The target is an acyl carrier protein from Ignavibacteriota, a member of the family that carries growing fatty acid chains between enzymes. Its binding site spans helices and loops, mixing hydrophobic side chains with acidic ones and a lysine.

Target sequence: MSEQKYSDLIRNFIVDNFLFGDDSQLKNDTPLFEKGIIDSTGVLELVSFIEENYKITILDDELVQDNFSSISSIEKFLQNKLNNKNS

The binder starts as this antibody Fv: VH: EVQLVESGGGLVKPGGSLRLSCAASGFTYRTPYEHWVRQTPEKRLEWVATIRTVRGTTYFPDSVKGRFTISRDNAKNSLYLQMNSLRAEDTAVYYCARPGRLPDGFGTPGMGVWGQGTTVTVSS VL: DIVMTQTPLSLSVTPGQPASISCKSSQRLSLLGGGNAVNWYLQKPGQSPQLLIYYASNRLSGVPDRFSGSGSGTDFTLKISRVEAEDVGVYYCMQRGLLPYTFGGGTKVEIK

The two are predicted to dock like this:
């Protein structure tokens, strides 16, 4: 319960907070920073949302483009992070 | 095409307060971030404040933190900057700025559209 | 704070000749905003700044194609292939990768 659910929550947060409910152009691989959807202030809100909902701490060295460039990147990062938490 | 118009600038003594307004008109659209930027008499550009429009979270550089507040009236599509405890170094032209709109429905990152500016002079 | 250093401070250019403006950041912009979170602005005399280039190399619609941006990481360049009279003014770079957002000191472009 499970990788699809993480993606849905992250997508909904992005749509509600940055796109005003309009997800018509948003794909899982959409480059969030280049397209201007999220900037550094938006990353702080996204990180806070993730930490609160998944009960994890995101480290400063984890706040990189490879982990946060798209919904797909964030989902992959969360899967790895949550697997490590449980182990 | 959106137009941003600032107002509320003027002459004020050190320690005083001013409230700046920024009204949007024309082809308006909602934006997730709105900003204030100032230009000093030396023509240096300095970011002053950002508001996240959905949640209302605000961000400031250390130079104005605790003295300035930023707010938005969504119904009027207007942005405000409340400036308290003003100092001589706050003398500048103040611009509001927001993302522009791209044809693909997303916005330009950062400060894509700027207003005309309103002048604040702080002198004793 | 990230310092954005622009060079040169001024350019005097013969009409029709190229111009090149450098902007260097004091650290890589690769953490949250990516390495290319740099915009270029022109402030014409008596006007407010206007966006020319976003995300280092993307030209805004309506900006003439004689303007181009390049670079990544710490080194960014704005080029004007053939300077025209309407290109005079002060050019600024801005980084938006890390708070506080910071601008370069400006490069004044004049026609000889």
């Amino acid at each position: 319960m499970s990788e699809q659910k993480y993606s849905d929550l992250i997508r909904n947060f992005i749509v509600d907070n940055f796109l005003f409910g309009d997800d018509s152009q948003l794909k899982n691989d959409t480059p969030l920073f280049e397209k201007g959807i999220i900037d550094s202030t938006g990353v702080l809100e996204l990180v806070s949302f993730i930490e609160e909902n998944y009960k994890i701490t995101i480290l400063d060295d984890e706040l990189v483009q490879d982990n946060f460039s798209s919904i797909s990147s964030i989902e992959k990062f969360l899967q790895n992070k949550l697997n490590n938490k449980n182990s | 095409e959106v137009q941003l118009v600032e107002s509320g600038g003027g002459l004020v003594k050190p320690g005083g307060s001013l409230r700046l307004s920024c009204a949007a008109s024309g082809f308006t659209y909602r934006t997730p971030y709105e900003h204030w930027v100032r230009q000093t008499p030396e023509k240096r550009l300095e970011w002053v404040a950002t508001i996240r429009t959905v949640r209302g979270t605000t961000y400031f550089p250390d130079s104005v933190k605790g003295r300035f507040t930023i707010s938005r009236d969504n119904a009027k599509n207007s942005l405000y900057l409340q400036m308290n405890s003003l100092r001589a170094e706050d003398t500048a032209v103040y611009y509001c700025a927001r993302p522009g709109r791209l044809p693909d429905g997303f916005g330009t990152p950062g400060m894509g559209v700027w207003g005309q500016g309103t002048t604040v002079t702080v002198s004793s | 704070d990230i310092v954005m250093t622009q060079t040169p401070l001024s350019l005097s250019v013969t009409p029709g000749q190229p111009a090149s403006i450098s902007c260097k950041s004091s650290q890589r912009l690769s953490l949250l905003g990516g390495g290319n979170a740099v915009n270029w602005y022109l402030q014409k005399p008596g006007q407010s700044p206007q966006l020319l280039i976003y995300y280092a190399s993307n030209r805004l619609s309506g900006v003439p194609d004689r303007f181009s941006g390049s670079g990544s990481g710490t080194d960014f360049t704005l080029k004007i292939s053939r300077v025209e009279a309407e290109d005079v003014g002060v050019y600024y770079c801005m980084q938006r990768g890390l708070l506080p957002y910071t601008f370069g000191g400006g490069t004044k472009v004049e026609i000889k």

Numbering runs sequentially along each chain, without an antibody scheme. Binder residues are labelled heavy or light, and all others belong to the target. Every structure and outcome here is computed rather than measured.

Round 1 pairs heavy R30I with light G34Q. The arginine rests against Phe20, while the glycine grazes Gln65. When these mutations are introduced, the predicted complex is weaker. No reliable binding arrangement emerges, so contacts cannot tell us why.

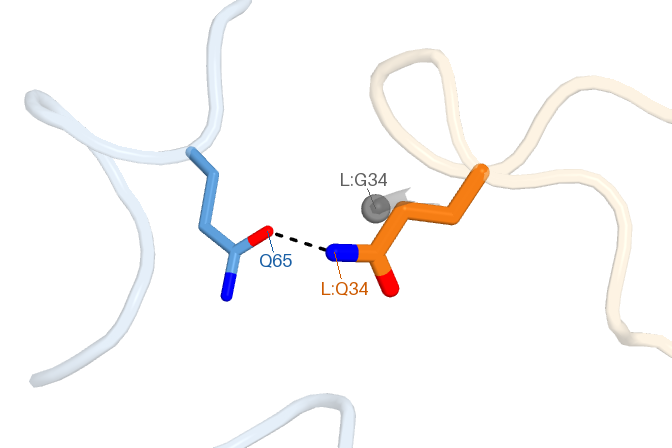
Light G34Q near Gln65, with the old residue in gray, the new one in orange and the target's residues in blue. Throughout, dashed lines are the polar contacts of just the one model drawn; the text goes by what most predictions agree on, which may be fewer bonds.

Round 2 combines heavy R30F, at the Phe20 contact, with heavy D104H, which replaces an aspartate salt-bridged to Lys35. If we introduce both, we see far looser predicted binding. The binder's placement is again uncertain, though giving up a charge pair is one plausible cost.

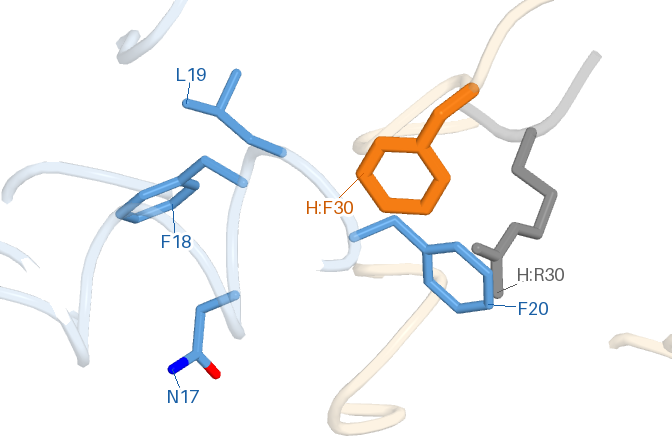
Heavy R30F beside Asn17, Phe18, Leu19 and Phe20.

Round 3 revisits the neighbours of Phe20 and Gln65 with heavy R30V and light G34H. The pair is a predicted loss for binding, with no dependable structure. Heavy Arg30 may matter, since every variant so far removes it, but each also carries a second mutation.

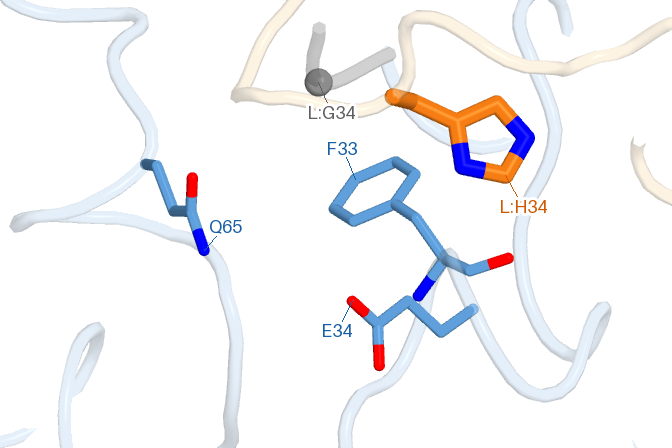
Light G34H with Phe33, Glu34 and Gln65.

Round 4 tries heavy T50Y and heavy D104H. The threonine has no consistent contact, and the aspartate pairs with Lys35. With both introduced, the modelled complex is weaker. The new tyrosine hydrogen-bonds to Asp39 and touches Thr41, but the histidine only brushes Gln25, and heavy Tyr33 loses its bonds to the backbone of Ile37 and Asp39. The new contacts apparently cannot repay those bonds and the salt bridge.

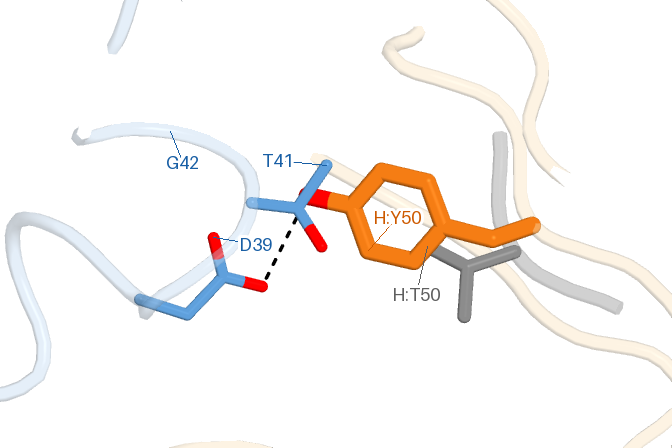
Heavy T50Y with Asp39, Thr41 and Gly42.

Round 5 brings heavy Y59H and light R96A. The tyrosine leans on Thr41, and the arginine hydrogen-bonds to the backbone of Phe33. Making both changes gives tighter predicted binding, and this becomes the running best. The histidine keeps the Thr41 contact, while the alanine has no regular partner. Elsewhere, heavy Gly107 forms backbone-to-backbone hydrogen bonds with Lys35 and Gly36. Removing the long arginine may let heavy CDR3 settle closer, although neither mutation is tested alone.

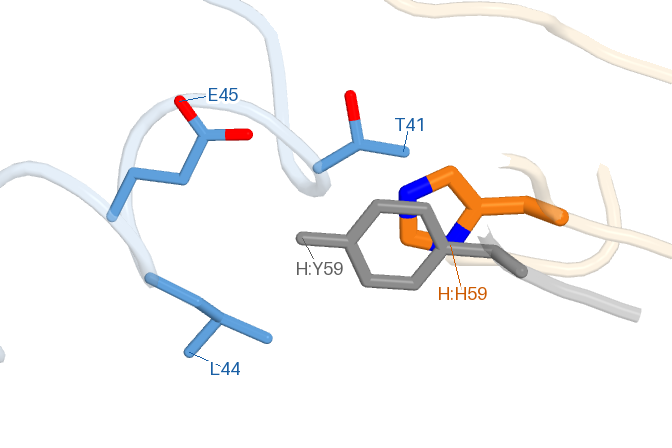
Heavy Y59H with Thr41, Leu44 and Glu45.

Round 6 tests heavy F106Y, on a ring nestled among Leu19, Gln25, Leu26, Thr30, Lys35 and Ile37. It is a large loss for predicted binding. The tyrosine hydrogen-bonds to the backbone of Gln25 and Leu26, but no longer packs against Leu26 or Thr30. The pocket probably cannot accommodate a hydroxyl without shifting the ring.

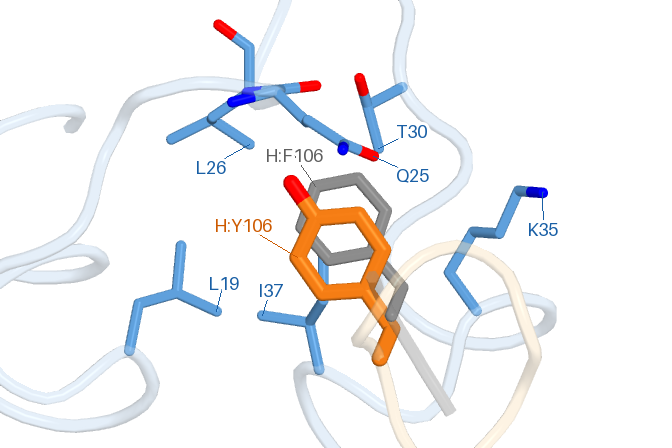
Heavy F106Y among Leu19, Gln25, Leu26, Thr30, Lys35 and Ile37.

Round 7 makes heavy R55Q, where the arginine hydrogen-bonds to Asn17 and forms a salt bridge with Glu45. The computed complex is about as tight as before, and the mutation is not kept. Glutamine preserves the Asn17 bond and still lies against Glu45, suggesting the charge is dispensable.

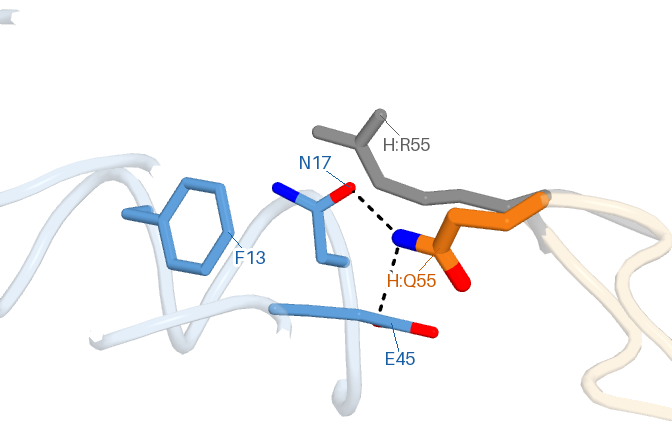
Heavy R55Q with Phe13, Asn17 and Glu45.

Round 8 introduces light L31M and light L32N. Both leucines touch Leu63, and the second also meets Ser40 and Val43. We see steady predicted binding, so the running best stands. Both replacements merely skim the target, which suggests this hydrophobic contact contributes little.

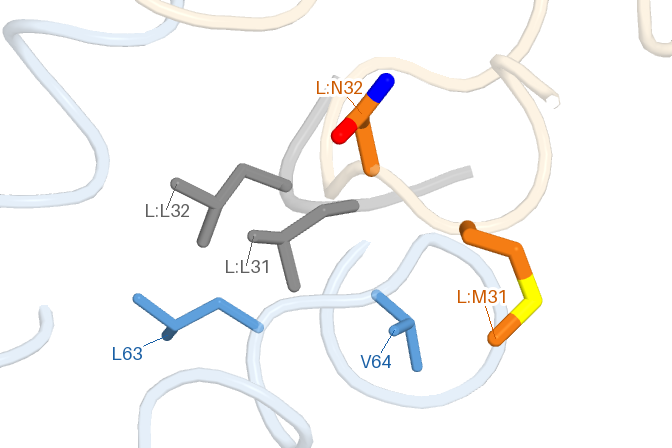
Light L31M and L32N near Leu63 and Val64, with the old binder overlaid on the new pose.

Round 9 combines light G34R and light L98I. The glycine now has no stable contact, and the leucine grazes Ser40. Together they are a large predicted loss. The arginine gains a salt bridge with Glu34 and the isoleucine changes little, but heavy Tyr33 loses its packing on Phe18 and Ile38 and its bond to Ile37. A new attraction at the edge may pull the centre out of position.

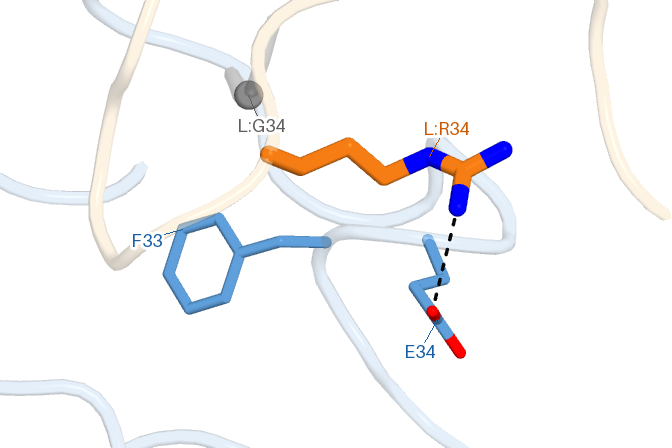
Light G34R near Phe33 and Glu34, with the old binder overlaid on the new pose.

Round 10 joins heavy F106Y, in the pocket by Leu19 and Ile37, to light L31Y, at a Leu63 contact. With both in place, the predicted complex is weaker. Light Tyr31 only brushes Gln65. Heavy Tyr106 again trades packing on Leu26 and Thr30 for hydrogen bonds, seemingly a poor exchange.

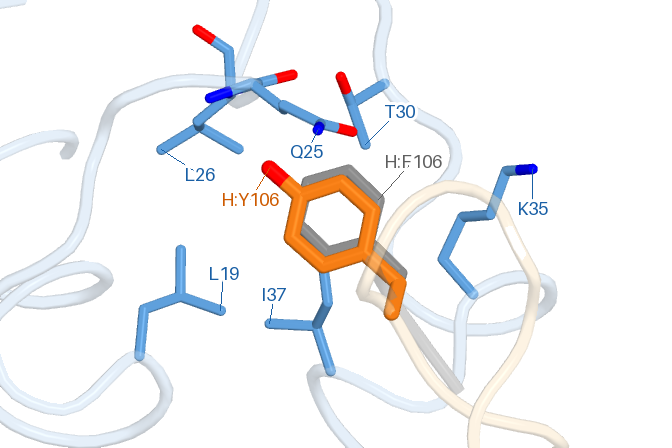
Heavy F106Y surrounded by Leu19, Gln25, Leu26, Thr30, Lys35 and Ile37.

Round 11 uses heavy R55N and heavy F106K, changing the partner of Asn17 and Glu45 along with that same pocket ring. We see much looser predicted binding, and no trustworthy pose. Burying a charge beside Leu19 and Ile37 would probably be costly, though the asparagine may contribute too.

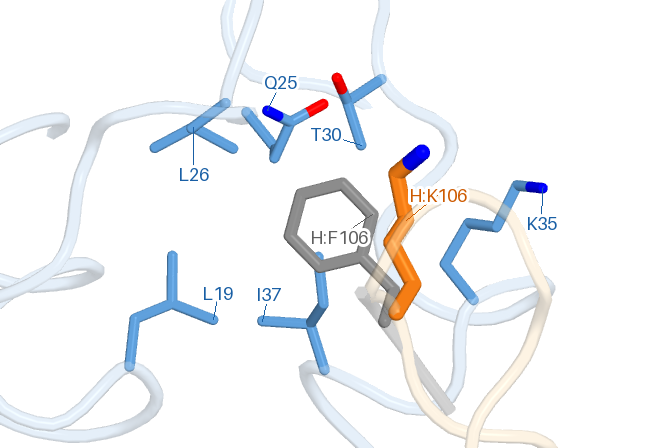
Heavy F106K overlaid on the earlier design's pose, among Leu19, Gln25, Leu26, Thr30, Lys35 and Ile37.

Round 12 tests heavy G107W, at the glycine whose backbone bonds to Lys35 and Gly36. It is a predicted gain for binding and joins the running best. Tryptophan keeps those bonds and lays its rings against Leu19, Phe20 and Ile37. It likely helps by covering hydrophobic surface that glycine cannot reach.

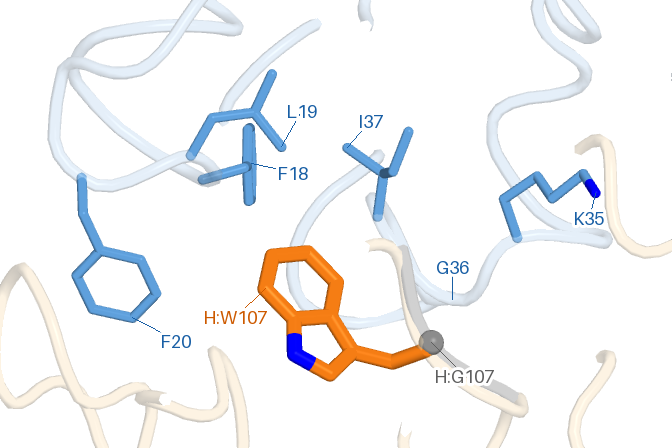
Heavy G107W with Phe18, Leu19, Phe20, Lys35, Gly36 and Ile37.

Round 13 makes light L60A, at a leucine with no lasting target contact. When it is introduced, the modelled complex is essentially no different in strength. The alanine also sits clear of the target, which probably explains the result, and it is not carried forward.

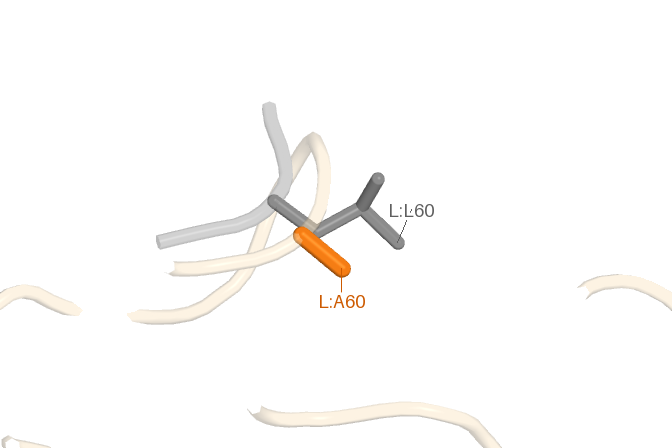
Light L60A, with no target residue close enough to draw.

Round 14 pairs heavy T57A with light Y101W. The threonine grazes Glu45, and the tyrosine hydrogen-bonds to Asp39. Introducing both gives tighter predicted binding and a new running best. The tryptophan spreads across Asp39, Ser40 and Thr41 and hydrogen-bonds to Ser40, as does the backbone of light Ala96. Heavy Ala57 still hardly meets Glu45, so the larger ring is a plausible explanation, but its effect is not isolated.

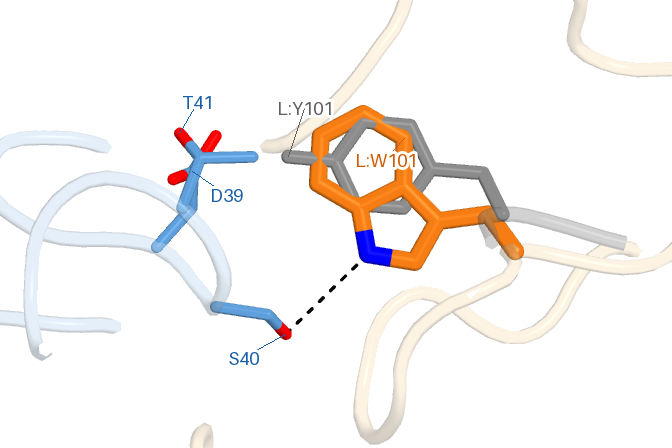
Light Y101W with Asp39, Ser40 and Thr41.

Round 15 tries heavy Y33L and heavy W107H. The tyrosine contacts Phe18, Ile37, Ile38, Asp39 and Gly42, with hydrogen bonds to the target backbone, while the tryptophan covers Leu19, Phe20 and Ile37. The pair is a loss for computed binding. Leucine only skims Asp39 and Thr41, and histidine keeps the backbone bonds without the packing. Both replacements probably leave too much surface uncovered.

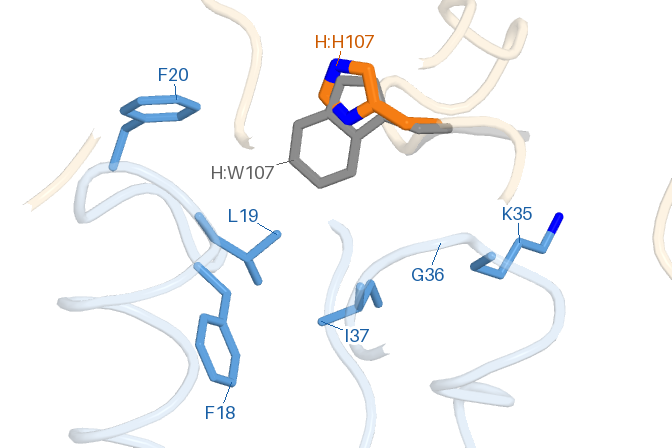
Heavy W107H with Phe18, Leu19, Phe20, Lys35, Gly36 and Ile37.

Round 16 combines heavy H35E and heavy R55V. The histidine just reaches Asp39, and the arginine engages Asn17 and Glu45. With these mutations, the predicted complex is weaker. Glutamate puts a negative charge beside Asp39, while valine scarcely reaches the arginine's partners. Repulsion and lost polar contacts could both contribute.

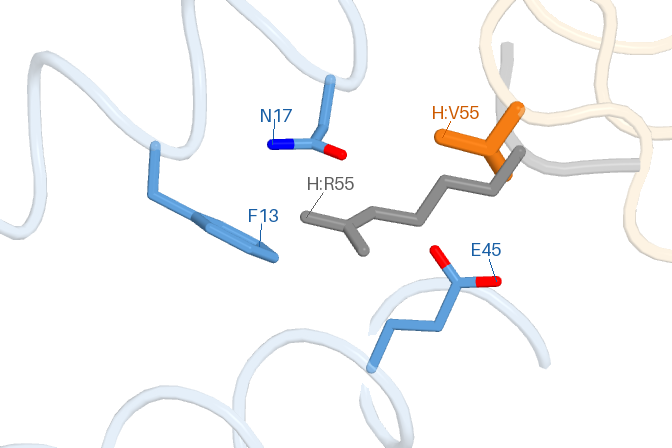
Heavy R55V with Phe13, Asn17 and Glu45.

Round 17 introduces heavy R52W and light G34H. The arginine bonds to the backbone of Asn17, rests on Phe18 and pairs with Glu45, while the glycine brushes Gln65. We see far looser predicted binding. Tryptophan packs against Phe13, Asn17, Phe18 and Glu45 without the hydrogen bond or salt bridge, and the histidine stays marginal. Heavy Tyr33 also loses hold of Ile37 and Ile38, so the added bulk may disturb the central fit.

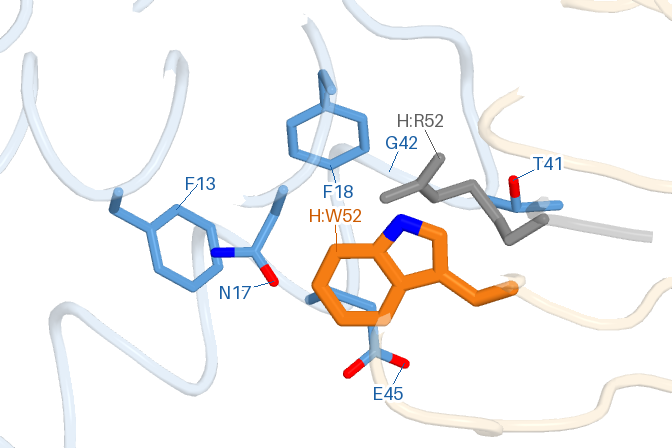
Heavy R52W with Phe13, Asn17, Phe18, Thr41, Gly42 and Glu45.

The best design overall is the one from round 14, carrying heavy T57A, Y59H and G107W with light R96A and Y101W. It is predicted to bind far better than the start, with a confidently modelled interface.

Final sequence: VH: EVQLVESGGGLVKPGGSLRLSCAASGFTYRTPYEHWVRQTPEKRLEWVATIRTVRGATHFPDSVKGRFTISRDNAKNSLYLQMNSLRAEDTAVYYCARPGRLPDGFWTPGMGVWGQGTTVTVSS VL: DIVMTQTPLSLSVTPGQPASISCKSSQRLSLLGGGNAVNWYLQKPGQSPQLLIYYASNRLSGVPDRFSGSGSGTDFTLKISRVEAEDVGVYYCMQAGLLPWTFGGGTKVEIK

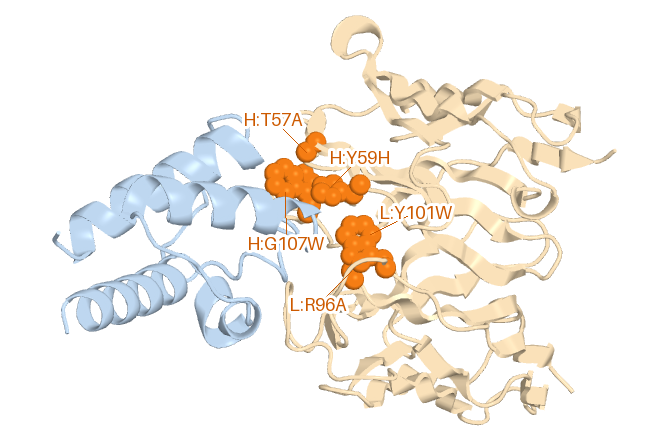
The final complex, with the target in pale blue, the binder in pale orange and side chains that differ from the start as orange spheres.

Against this target, the predictions favor well-fitted aromatic rings. Heavy 33 suits tyrosine, which both packs and bonds to the backbone of Ile37 and Asp39. Heavy 106 suits phenylalanine in its pocket, and heavy 107 suits tryptophan over Leu19, Phe20 and Ile37. Tryptophan at light 101, a small residue at light 96 and histidine at heavy 59 also appear favorable, though each arrived with a partner mutation.

Around those rings, the favored designs keep heavy Arg52 for Glu45, heavy Asp104 for Lys35 and heavy Arg30 against Phe20, again on evidence from paired mutations. Heavy 55 accepts arginine or glutamine, both able to hydrogen-bond to Asn17. The predictions argue against a hydroxyl or charge at heavy 106, an acid beside Asp39 and larger residues at light 34. They also suggest caution with any new contact that comes at the expense of heavy Tyr33.